# Reading a nanobody interface on a DUF559 domain-containing protein

A phenylalanine on one of the target's helices marked this site, with a glycine and an isoleucine on neighbouring turns and a β-strand nearby. The target was a DUF559 domain-containing protein from Aliivibrio, and the binder was a 122-residue nanobody.

Target sequence: MTLIYNKSKHKTLRQKLRSEVPTAERVLWNKLRRNQLNVKFRRQYGIGRYVCDFYNAEYKLVIELDGDSHFTPEAENYDAIRNEYMRNLGMSVLRFTNQDIMNNINGVIEFILIHIDQLKSE

Starting nanobody: EVQLLESGGGEVQPGGSLRLSCAASGFTLSSSPTSWYRQAPGKQREWVSTITQNGRAIRAESVKGRFTISRDNAKNTLYLQMSSLRAEDTAVYYCAKLKPGSGFSISGADSWGQGTLVTVKP

Computed backbone of the complex, before any changes:
Amino acid sequence: MTLIYNKSKHKTLRQKLRSEVPTAERVLWNKLRRNQLNVKFRRQYGIGRYVCDFYNAEYKLVIELDGDSHFTPEAENYDAIRNEYMRNLGMSVLRFTNQDIMNNINGVIEFILIHIDQLKSE
Amino acid sequence: EVQLLESGGGEVQPGGSLRLSCAASGFTLSSSPTSWYRQAPGKQREWVSTITQNGRAIRAESVKGRFTISRDNAKNTLYLQMSSLRAEDTAVYYCAKLKPGSGFSISGADSWGQGTLVTVKP
């Protein structure tokens, strides 16, 4: 859940705009929400003991966003275990870095759409 | 056994062109998404471009209009045509086979080549 309109009574419009830097999760959600891709996504969706960044139930599609610390050996091992769990439940997992989202959002959306098309043919 | 062998790297002046090749064996290029990544000294490996199983090309915003991914299924070879090269394109370039159903995140790659160095002289 995004806390959008909480307590901005003392900021100028310019200050408010500068203090609200969008996260990669927010940027991607703005493209996924409201069936914009003709499929429904949910944010921070629980699957077993894990919480997924985005989830589409129709195609069992999980989308995960990786932060800067994600590329440690510990994080990579955790992700391998998590991905195996999701695959055993019949889920597909797409992973993008924050850089992918912030610098390549159009490529991310195109890749998601291509992946959904592949899942439809299965 | 999957093997990927990059070639075509070298030194080039700013504004110049190179074509990278990635000879694949152990799988056919049309069976999985394949991608180019690059890693500059002291930086994390970053996505450059992906070609999907059905031949659709997706590329990072930083290389749009300058780099073109393609493949020759008869030779089982992936290409990256690079033009208008800049100093910031200096990096080791890697080709990778992506797991079916993964994104272009680095964690979705299950096989890598050894890399080929591209140096754009300042």
């Amino acid at each position: 859940m995004t806390l959008i309109y909480n307590k901005s009574k003392h900021k100028t419009l310019r200050q408010k705009l500068r203090s609200e830097v969008p996260t990669a999760e927010r940027v991607l959600w703005n493209k996924l929400r409201r069936n914009q891709l003709n499929v429904k996504f949910r944010r921070q969706y629980g699957i077993g003991r894990y919480v997924c960044d985005f989830y589409n139930a129709e195609y069992k599609l999980v989308i995960e966003l990786d932060g800067d610390s994600h590329f440690t050996p510990e994080a990579e091992n955790y992700d391998a275990i998590r991905n195996e769990y999701m695959r055993n439940l019949g889920m597909s997992v797409l992973r993008f870095t924050n850089q992918d989202i912030m610098n390549n959002i159009n490529g991310v959306i195109e890749f998601i759409l291509i992946h959904i098309d592949q899942l439809k043919s299965e | 056994e999957v093997q990927l062998l990059e070639s075509g790297g070298g030194e080039v002046q700013p504004g110049g062109s190179l074509r990278l090749s990635c000879a694949a064996s152990g799988f056919t290029l049309s069976s999985s998404p394949t991608s180019w990544y690059r890693q500059a000294p002291g930086k994390q490996r970053e996505w450059v471009s992906t070609i999907t199983q059905n031949g659709r090309a997706i590329r990072a915003e930083s290389v749009k209009g300058r780099f073109t991914i393609s493949r020759d299924n008869a030779k089982n070879t992936l290409y990256l045509q690079m033009s208008s090269l800049r100093a910031e394109d200096t990096a080791v370039y890697y080709c990778a086979k992506l797991k079916p159903g993964s994104g272009f995140s680095i964690s979705g790659a299950d096989s890598w080549g050894q890399g080929t160095l591209v140096t754009v002289k300042p």

Every structure here, like every gain or loss in binding, was a computational estimate rather than a measurement. Numbering runs sequentially along each chain, without an antibody scheme. Each candidate was made from and compared with the baseline, the best design up to that point. All replacements were in the binder, whose antigen-binding loops are called CDR1, CDR2 and CDR3.

## 1. Alanine in place of Phe104

With alanine in place of Phe104 in CDR3, binding was expected to be far weaker than the baseline's. The ring had nestled among the target's Phe96, Asp100, Gly107, Val108 and Phe111, and the candidate had no reliable pose. A methyl group probably left this largely nonpolar hollow unfilled.

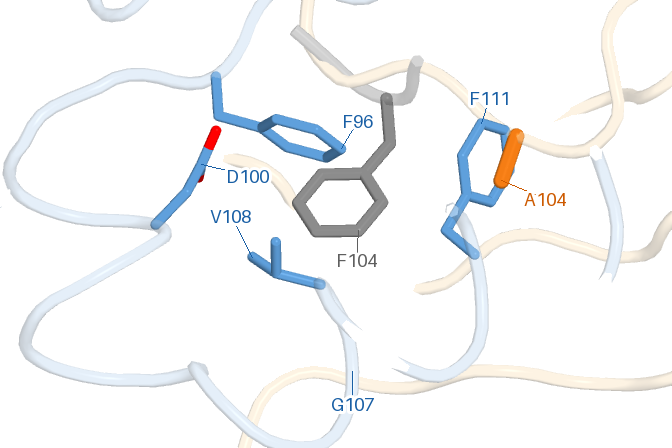
Alanine (orange) in place of Phe104 (gray), laid onto the earlier pose, with target Phe96, Val108 and Phe111 (blue). The close-ups each come from a single predicted structure, whose polar contacts are dashed; the text goes by what most predictions agree on, which may be fewer bonds.

## 2. Valine in place of Thr52, isoleucine in place of Arg56

With valine at 52 and isoleucine at 56, both in CDR2, predicted affinity fell. Thr52 had only grazed the target's Ile114, while Arg56 had rested against it. Extra hydrophobicity might seem to suit that neighbour, but no dependable complex emerged, and neither replacement could be blamed alone.

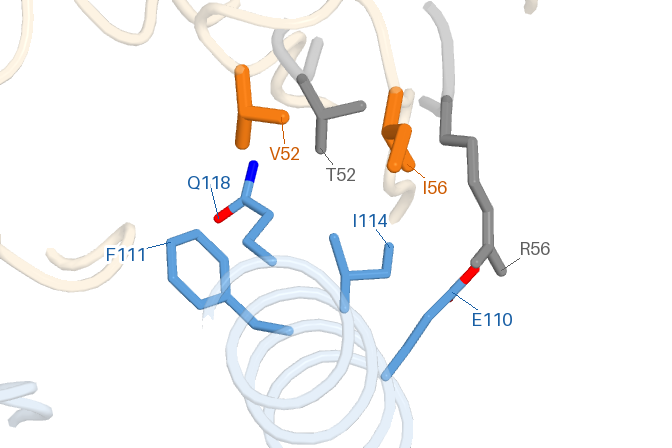
Valine and isoleucine in place of Thr52 and Arg56, with target Phe111 and Ile114.

## 3. Tyrosine in place of Arg56

The candidate with tyrosine at 56 underperformed the baseline in modelled binding. Its placement was uncertain, so whether the ring took over arginine's contact with target Ile114 was unknown. The position may have preferred a flexible, positively charged side chain.

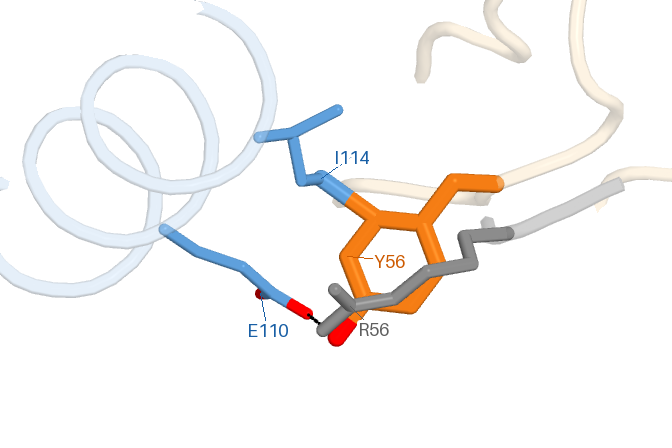
Tyrosine in place of Arg56, with target Glu110 and Ile114.

## 4. Alanines in place of Ser102 and Phe104

Alanines at 102 and 104 in CDR3 were expected to weaken the complex greatly. Ser102 had merely brushed the target's Val93, Leu94 and His115, whereas Phe104 had filled the hollow beside target Phe111. No convincing pose remained. As candidate 1 showed, removing the ring was enough for a large loss.

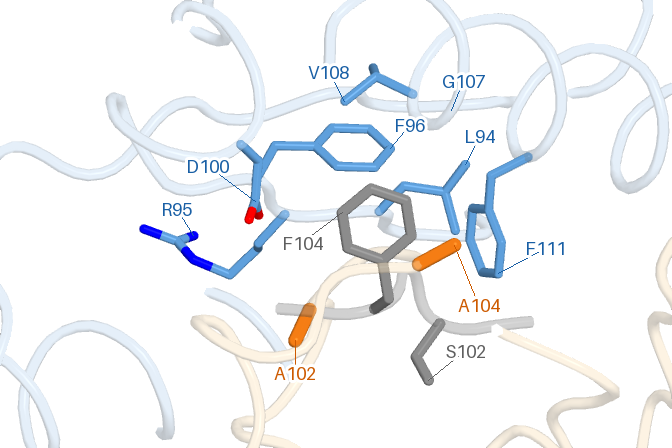
Alanines in place of Ser102 and Phe104, with target Leu94, Phe96 and Phe111.

## 5. Aspartate in place of Pro33

The binder received aspartate at 33 in CDR1, and its predicted grip tightened greatly. Proline had made no consistent contact, and aspartate only skimmed the target's Phe111, while the binder's Ile58 lost its packing against target Ile114. These contacts did not explain the gain, though removing proline may have relaxed the loop's backbone. Asp33 was carried forward in the new baseline.

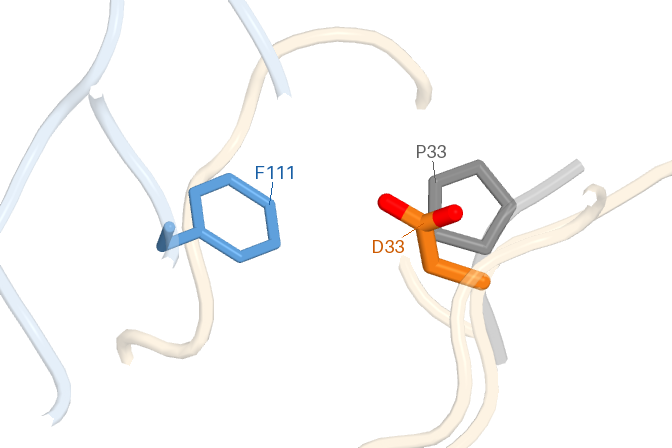
Aspartate in place of Pro33, with target Phe111.

## 6. Phenylalanine in place of Gly103

With phenylalanine at 103 in CDR3, expected binding was much weaker than the baseline's. Glycine had lain lightly against the target's Leu94, Arg95, Phe96 and Phe111. The new ring packed against Phe96 and Phe111, and the binder's Thr52, Ile58 and Gly101 gained contacts too.

However, binder Phe104 lost target Phe111, and framework Glu61 lost its hydrogen bonds to target Asn104 and Asn106. The added ring seemed to compete with its neighbour for the same surface.

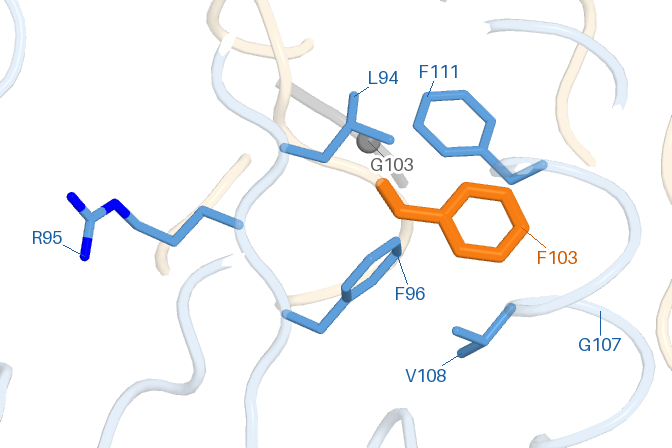
Phenylalanine in place of Gly103, with target Arg95, Phe96 and Phe111.

## 7. Glutamate in place of Gly103

With glutamate at 103, computed affinity fell steeply, and the binder could not be placed with confidence. Since an aromatic and an acidic side chain both fared badly, glycine's small size or backbone freedom probably mattered this close to the target's strand.

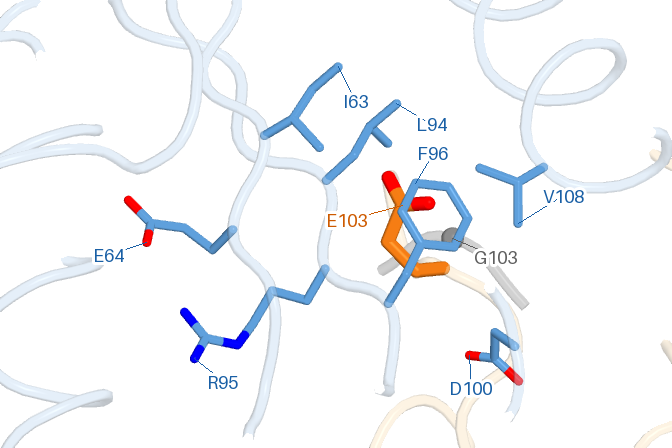
Glutamate in place of Gly103, laid onto the earlier pose, with target Leu94, Arg95 and Phe96.

## 8. Phenylalanine in place of Ile58, tyrosine in place of Arg59

The candidate with phenylalanine at 58 and tyrosine at 59 in CDR2 lagged far behind the baseline in predicted binding. Ile58 had leaned on the target's Glu110 and Phe111, while Arg59 had just reached Glu110. Crowding against the helix or losing a positive charge could have been responsible, but there was no trustworthy pose to decide between them.

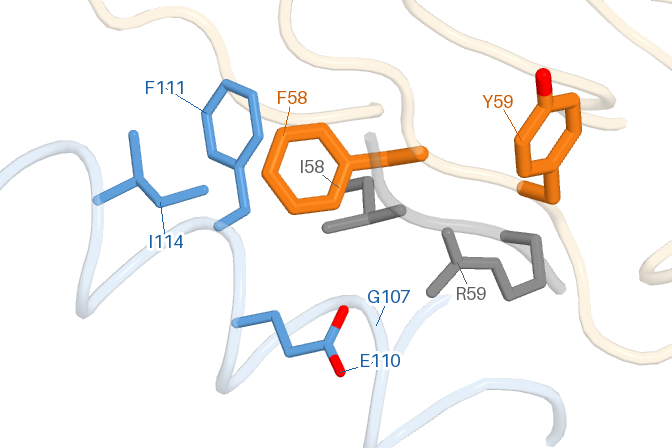
Phenylalanine and tyrosine in place of Ile58 and Arg59, with target Glu110 and Phe111.

## 9. Lysine in place of Ile58, leucine in place of Phe104

Lysine at 58 with leucine at 104 was expected to destabilize the complex severely. Both original residues had pressed against target Phe111, and the candidate found no clear binding arrangement. Lysine brought charge to a packing position, and leucine lacked the broad aromatic face, so either might have done the damage.

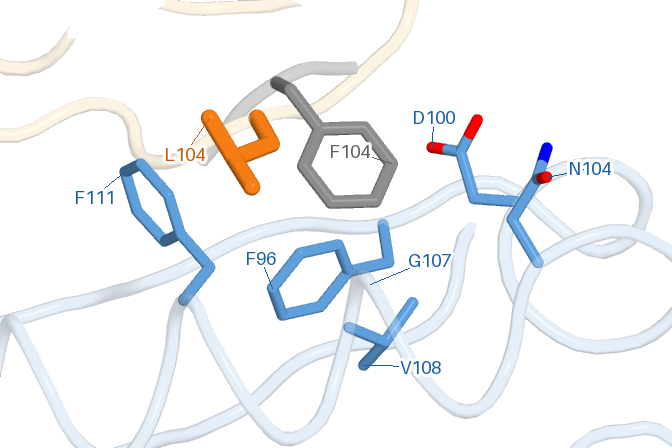
Leucine in place of Phe104, laid onto the earlier pose, with target Phe96, Val108 and Phe111.

## 10. Leucine in place of Arg56, methionine in place of Phe104

The binder took leucine at 56 and methionine at 104, and its modelled grip loosened sharply. In this baseline, Arg56 both lay against target Ile114 and formed a salt bridge with Asp117. Leucine could not supply that charge, and flexible methionine may have filled the hollow poorly. The pose was unresolved, as was each replacement's share of the loss.

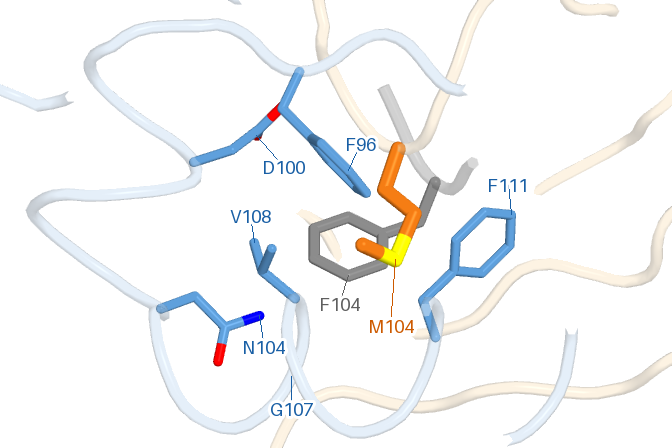
Methionine in place of Phe104, with target Phe96, Val108 and Phe111.

## 11. Histidine in place of Ser105, valine in place of Ala109

With histidine at 105 and valine at 109 in CDR3, binding was expected to be stronger than the baseline's. Serine had sat against target Phe96. Histidine instead lay against Thr97 and Gln99, hydrogen-bonded to Gln99 and made a backbone hydrogen bond with Asp100. Its polar ring seemed well suited to this polar patch.

Elsewhere, binder Thr52 and Ile58 gained packing along the target helix, while Phe104 lost target Phe96 and Glu61 lost its backbone bond with target Asn104. Position 109 had no lasting contact before or after, making histidine the likelier contributor, though it was not tested alone. Both replacements joined the baseline.

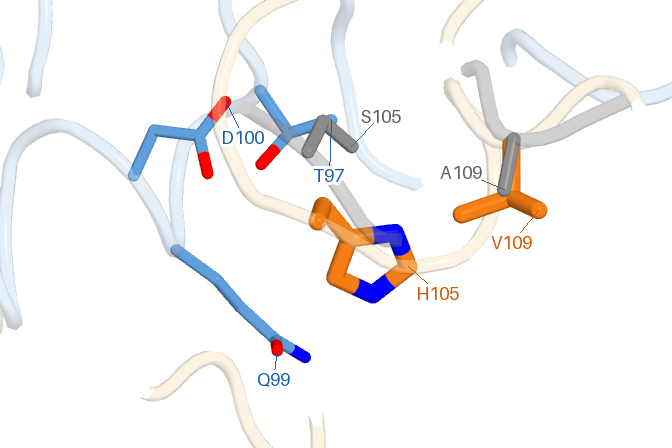
Histidine and valine in place of Ser105 and Ala109, with the old binder laid onto the new pose beside target Thr97, Gln99 and Asp100.

## 12. Phenylalanine in place of Ile58

With phenylalanine alone at 58, predicted affinity dropped far below the baseline's. Isoleucine had fitted against the target's Gly107, Glu110, Phe111 and Ile114, and no credible pose survived its replacement. This stretch of helix apparently accommodated a compact, branched side chain better than a larger ring.

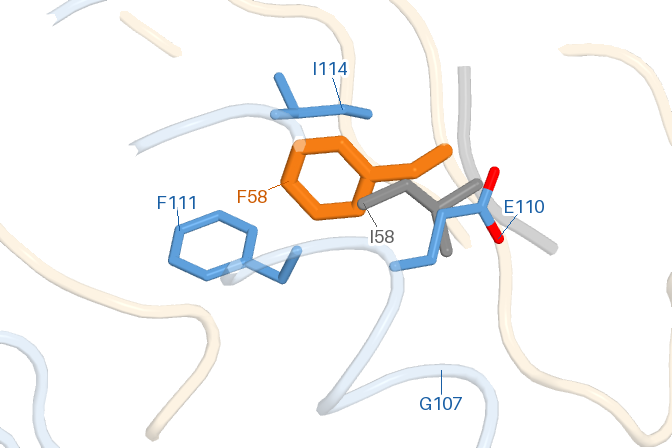
Phenylalanine in place of Ile58, with target Gly107, Glu110, Phe111 and Ile114.

## 13. Threonine in place of Gln53, serine in place of His105

The candidate with threonine at 53 in CDR2 and serine at 105 badly underperformed the baseline in computed binding. Threonine hydrogen-bonded to target Gln118, where the baseline's Gln53 had no stable contact. Serine bonded to the target's Asp66 and Arg95 backbone, but histidine's contacts with Thr97, Gln99 and Asp100 vanished, and binder Ser107 left target Phe71. The new bonds apparently could not compensate.

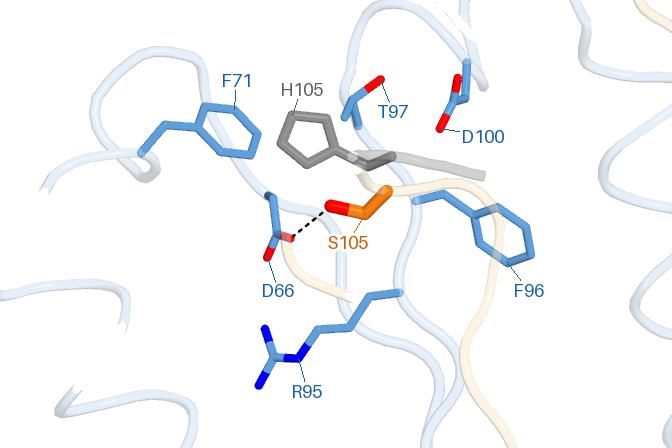
Serine in place of His105, with the old binder laid onto the new pose beside target Asp66, Arg95 and Phe96.

## 14. Leucine in place of Arg56, alanine in place of Ser102

Leucine at 56 with alanine at 102 was expected to leave the complex much weaker. No reliable pose was obtained. Ser102 had only grazed the target's Arg95 and Phe111, so losing arginine's salt bridge to target Asp117 was the more plausible cause, although serine could have helped shape its loop.

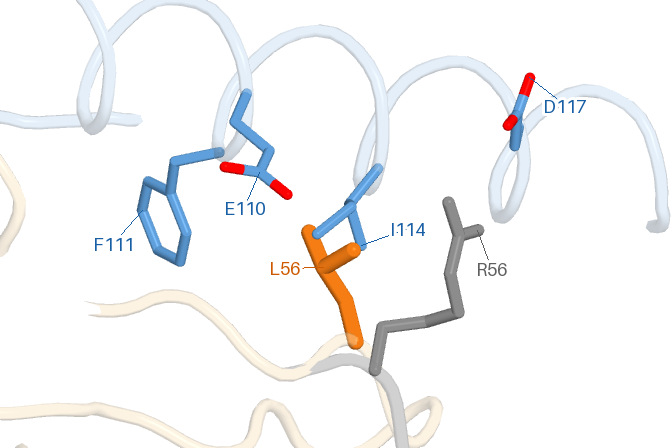
Leucine in place of Arg56, laid onto the earlier pose, with target Ile114 and Asp117.

## 15. Histidine in place of Gln53, isoleucine in place of Arg56

The binder was given histidine at 53 and isoleucine at 56, and its predicted grip slackened greatly. Its position on the target became uncertain. Gln53 had no persistent contact to lose, so suspicion again fell on removing Arg56, which had engaged both target Ile114 and Asp117.

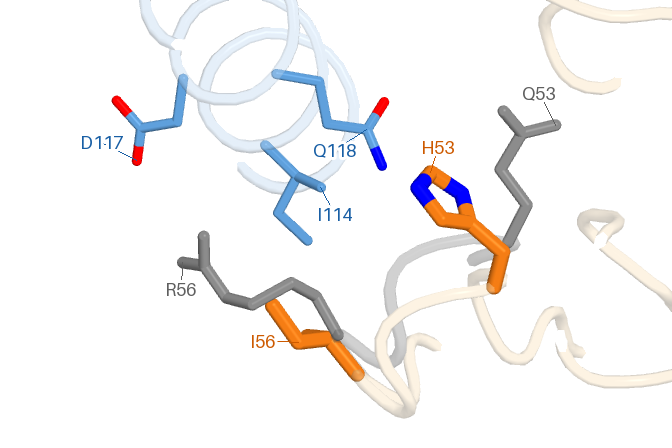
Histidine and isoleucine in place of Gln53 and Arg56, with target Ile114, Asp117 and Gln118.

## 16. Serine in place of Gln53, tyrosine in place of His105

With serine at 53 and tyrosine at 105, expected binding was far weaker than the baseline's. Serine scarcely reached target Gln118. Tyrosine lay along the target's Arg95, Phe96 and Thr97, hydrogen-bonding to Asp66 and the Arg95 backbone. As in candidate 13, position 105 gave up target Gln99 and Asp100, suggesting that those partners mattered, though both candidates also altered position 53.

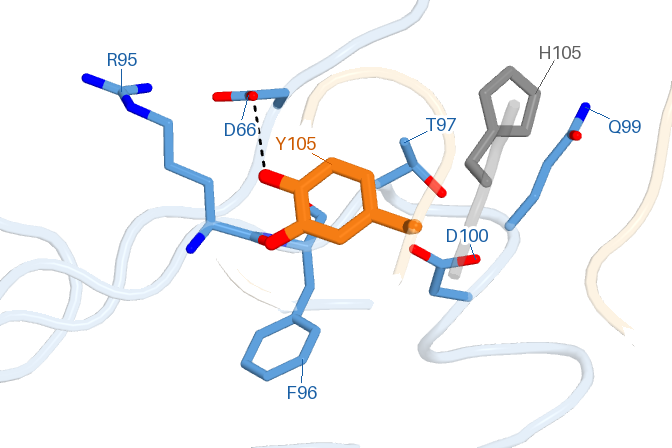
Tyrosine in place of His105, with target Asp66, Arg95, Thr97 and Gln99.

## 17. Asparagine in place of Arg56, glutamate in place of Gly101

With asparagine at 56 and glutamate at 101 in CDR3, modelled affinity fell sharply. Asparagine still touched target Ile114 but lacked the salt bridge to Asp117. Glutamate rested against target Arg87 and Ser92, giving up glycine's backbone-to-backbone hydrogen bond with Arg95.

The binder's Phe104 and His105 also shed contacts, although Glu61 regained its backbone bond with target Asn104. Either the missing charge or a disturbed CDR3 could have explained the decline.

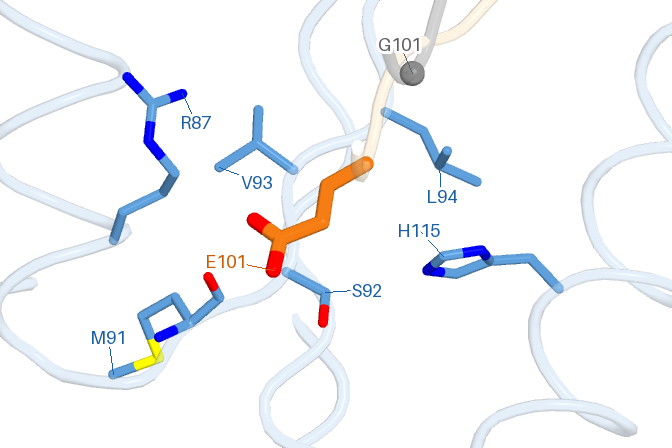
Glutamate in place of Gly101, with target Arg87 and Ser92.

## 18. Threonine in place of Gln53, lysine in place of Leu98

The candidate with threonine at 53 and lysine at 98 in CDR3 outperformed the baseline in predicted binding. Threonine only brushed target Gln118, but the binder's neighbouring Asn54 gained a hydrogen bond to it. Neither leucine nor lysine at 98 made regular contact with the target. The benefit may therefore have been indirect, and it could not be assigned to either replacement. Both were kept.

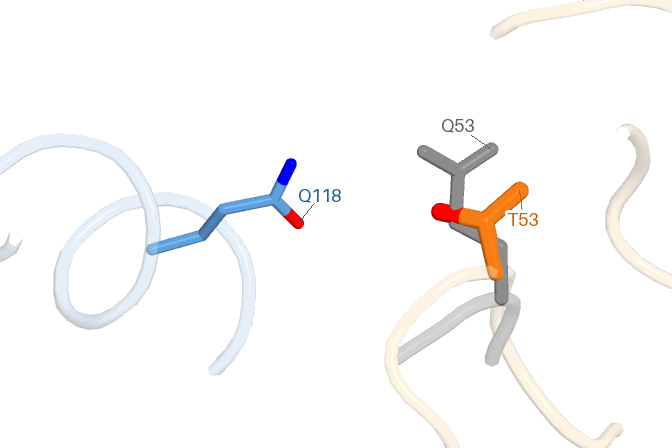
Threonine in place of Gln53, with target Gln118.

## The resulting design

Candidate 18 was the best overall, with predicted binding far stronger than the starting nanobody's and a confidently modelled interface. It carried the replacements Asp33, Thr53, Lys98, His105 and Val109.

Final nanobody: EVQLLESGGGEVQPGGSLRLSCAASGFTLSSSDTSWYRQAPGKQREWVSTITTNGRAIRAESVKGRFTISRDNAKNTLYLQMSSLRAEDTAVYYCAKKKPGSGFHISGVDSWGQGTLVTVKP

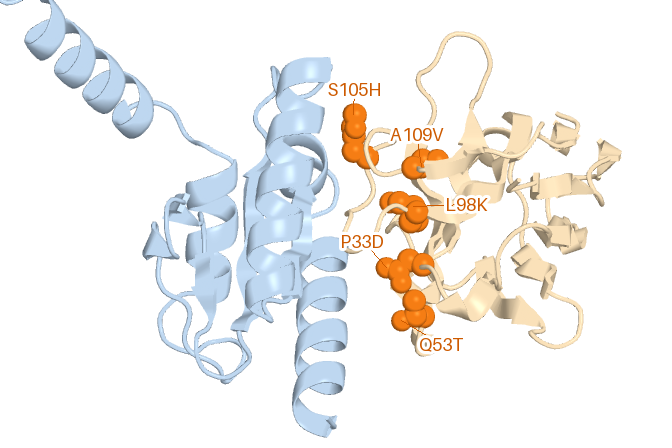
The whole final complex, with the target pale blue, the binder pale orange and the side chains that differ from the start as orange spheres.

## What this target wanted from a binder

Along the target's helix, the predictions favored phenylalanine at binder position 104 against Gly107, Val108 and Phe111, with a compact isoleucine at 58 nearby. At 56 they favored arginine, whose long chain lay against target Ile114 while its charge reached Asp117.

Along the strand, they favored glycines at binder positions 101 and 103, both of which finally paired with the backbone of target Arg95. Histidine at 105 suited the polar patch of Thr97, Gln99 and Asp100. Aspartate at 33 was strongly favored over proline despite little direct contact, while Thr53, Lys98 and Val109 were supported only as members of pairs.

The predictions argued against removing the ring at 104, putting a bulky or acidic side chain at 103, enlarging 58 to an aromatic, or trading Arg56 for an uncharged residue. New contacts were a poor guide to predicted binding when they came at the expense of these core interactions.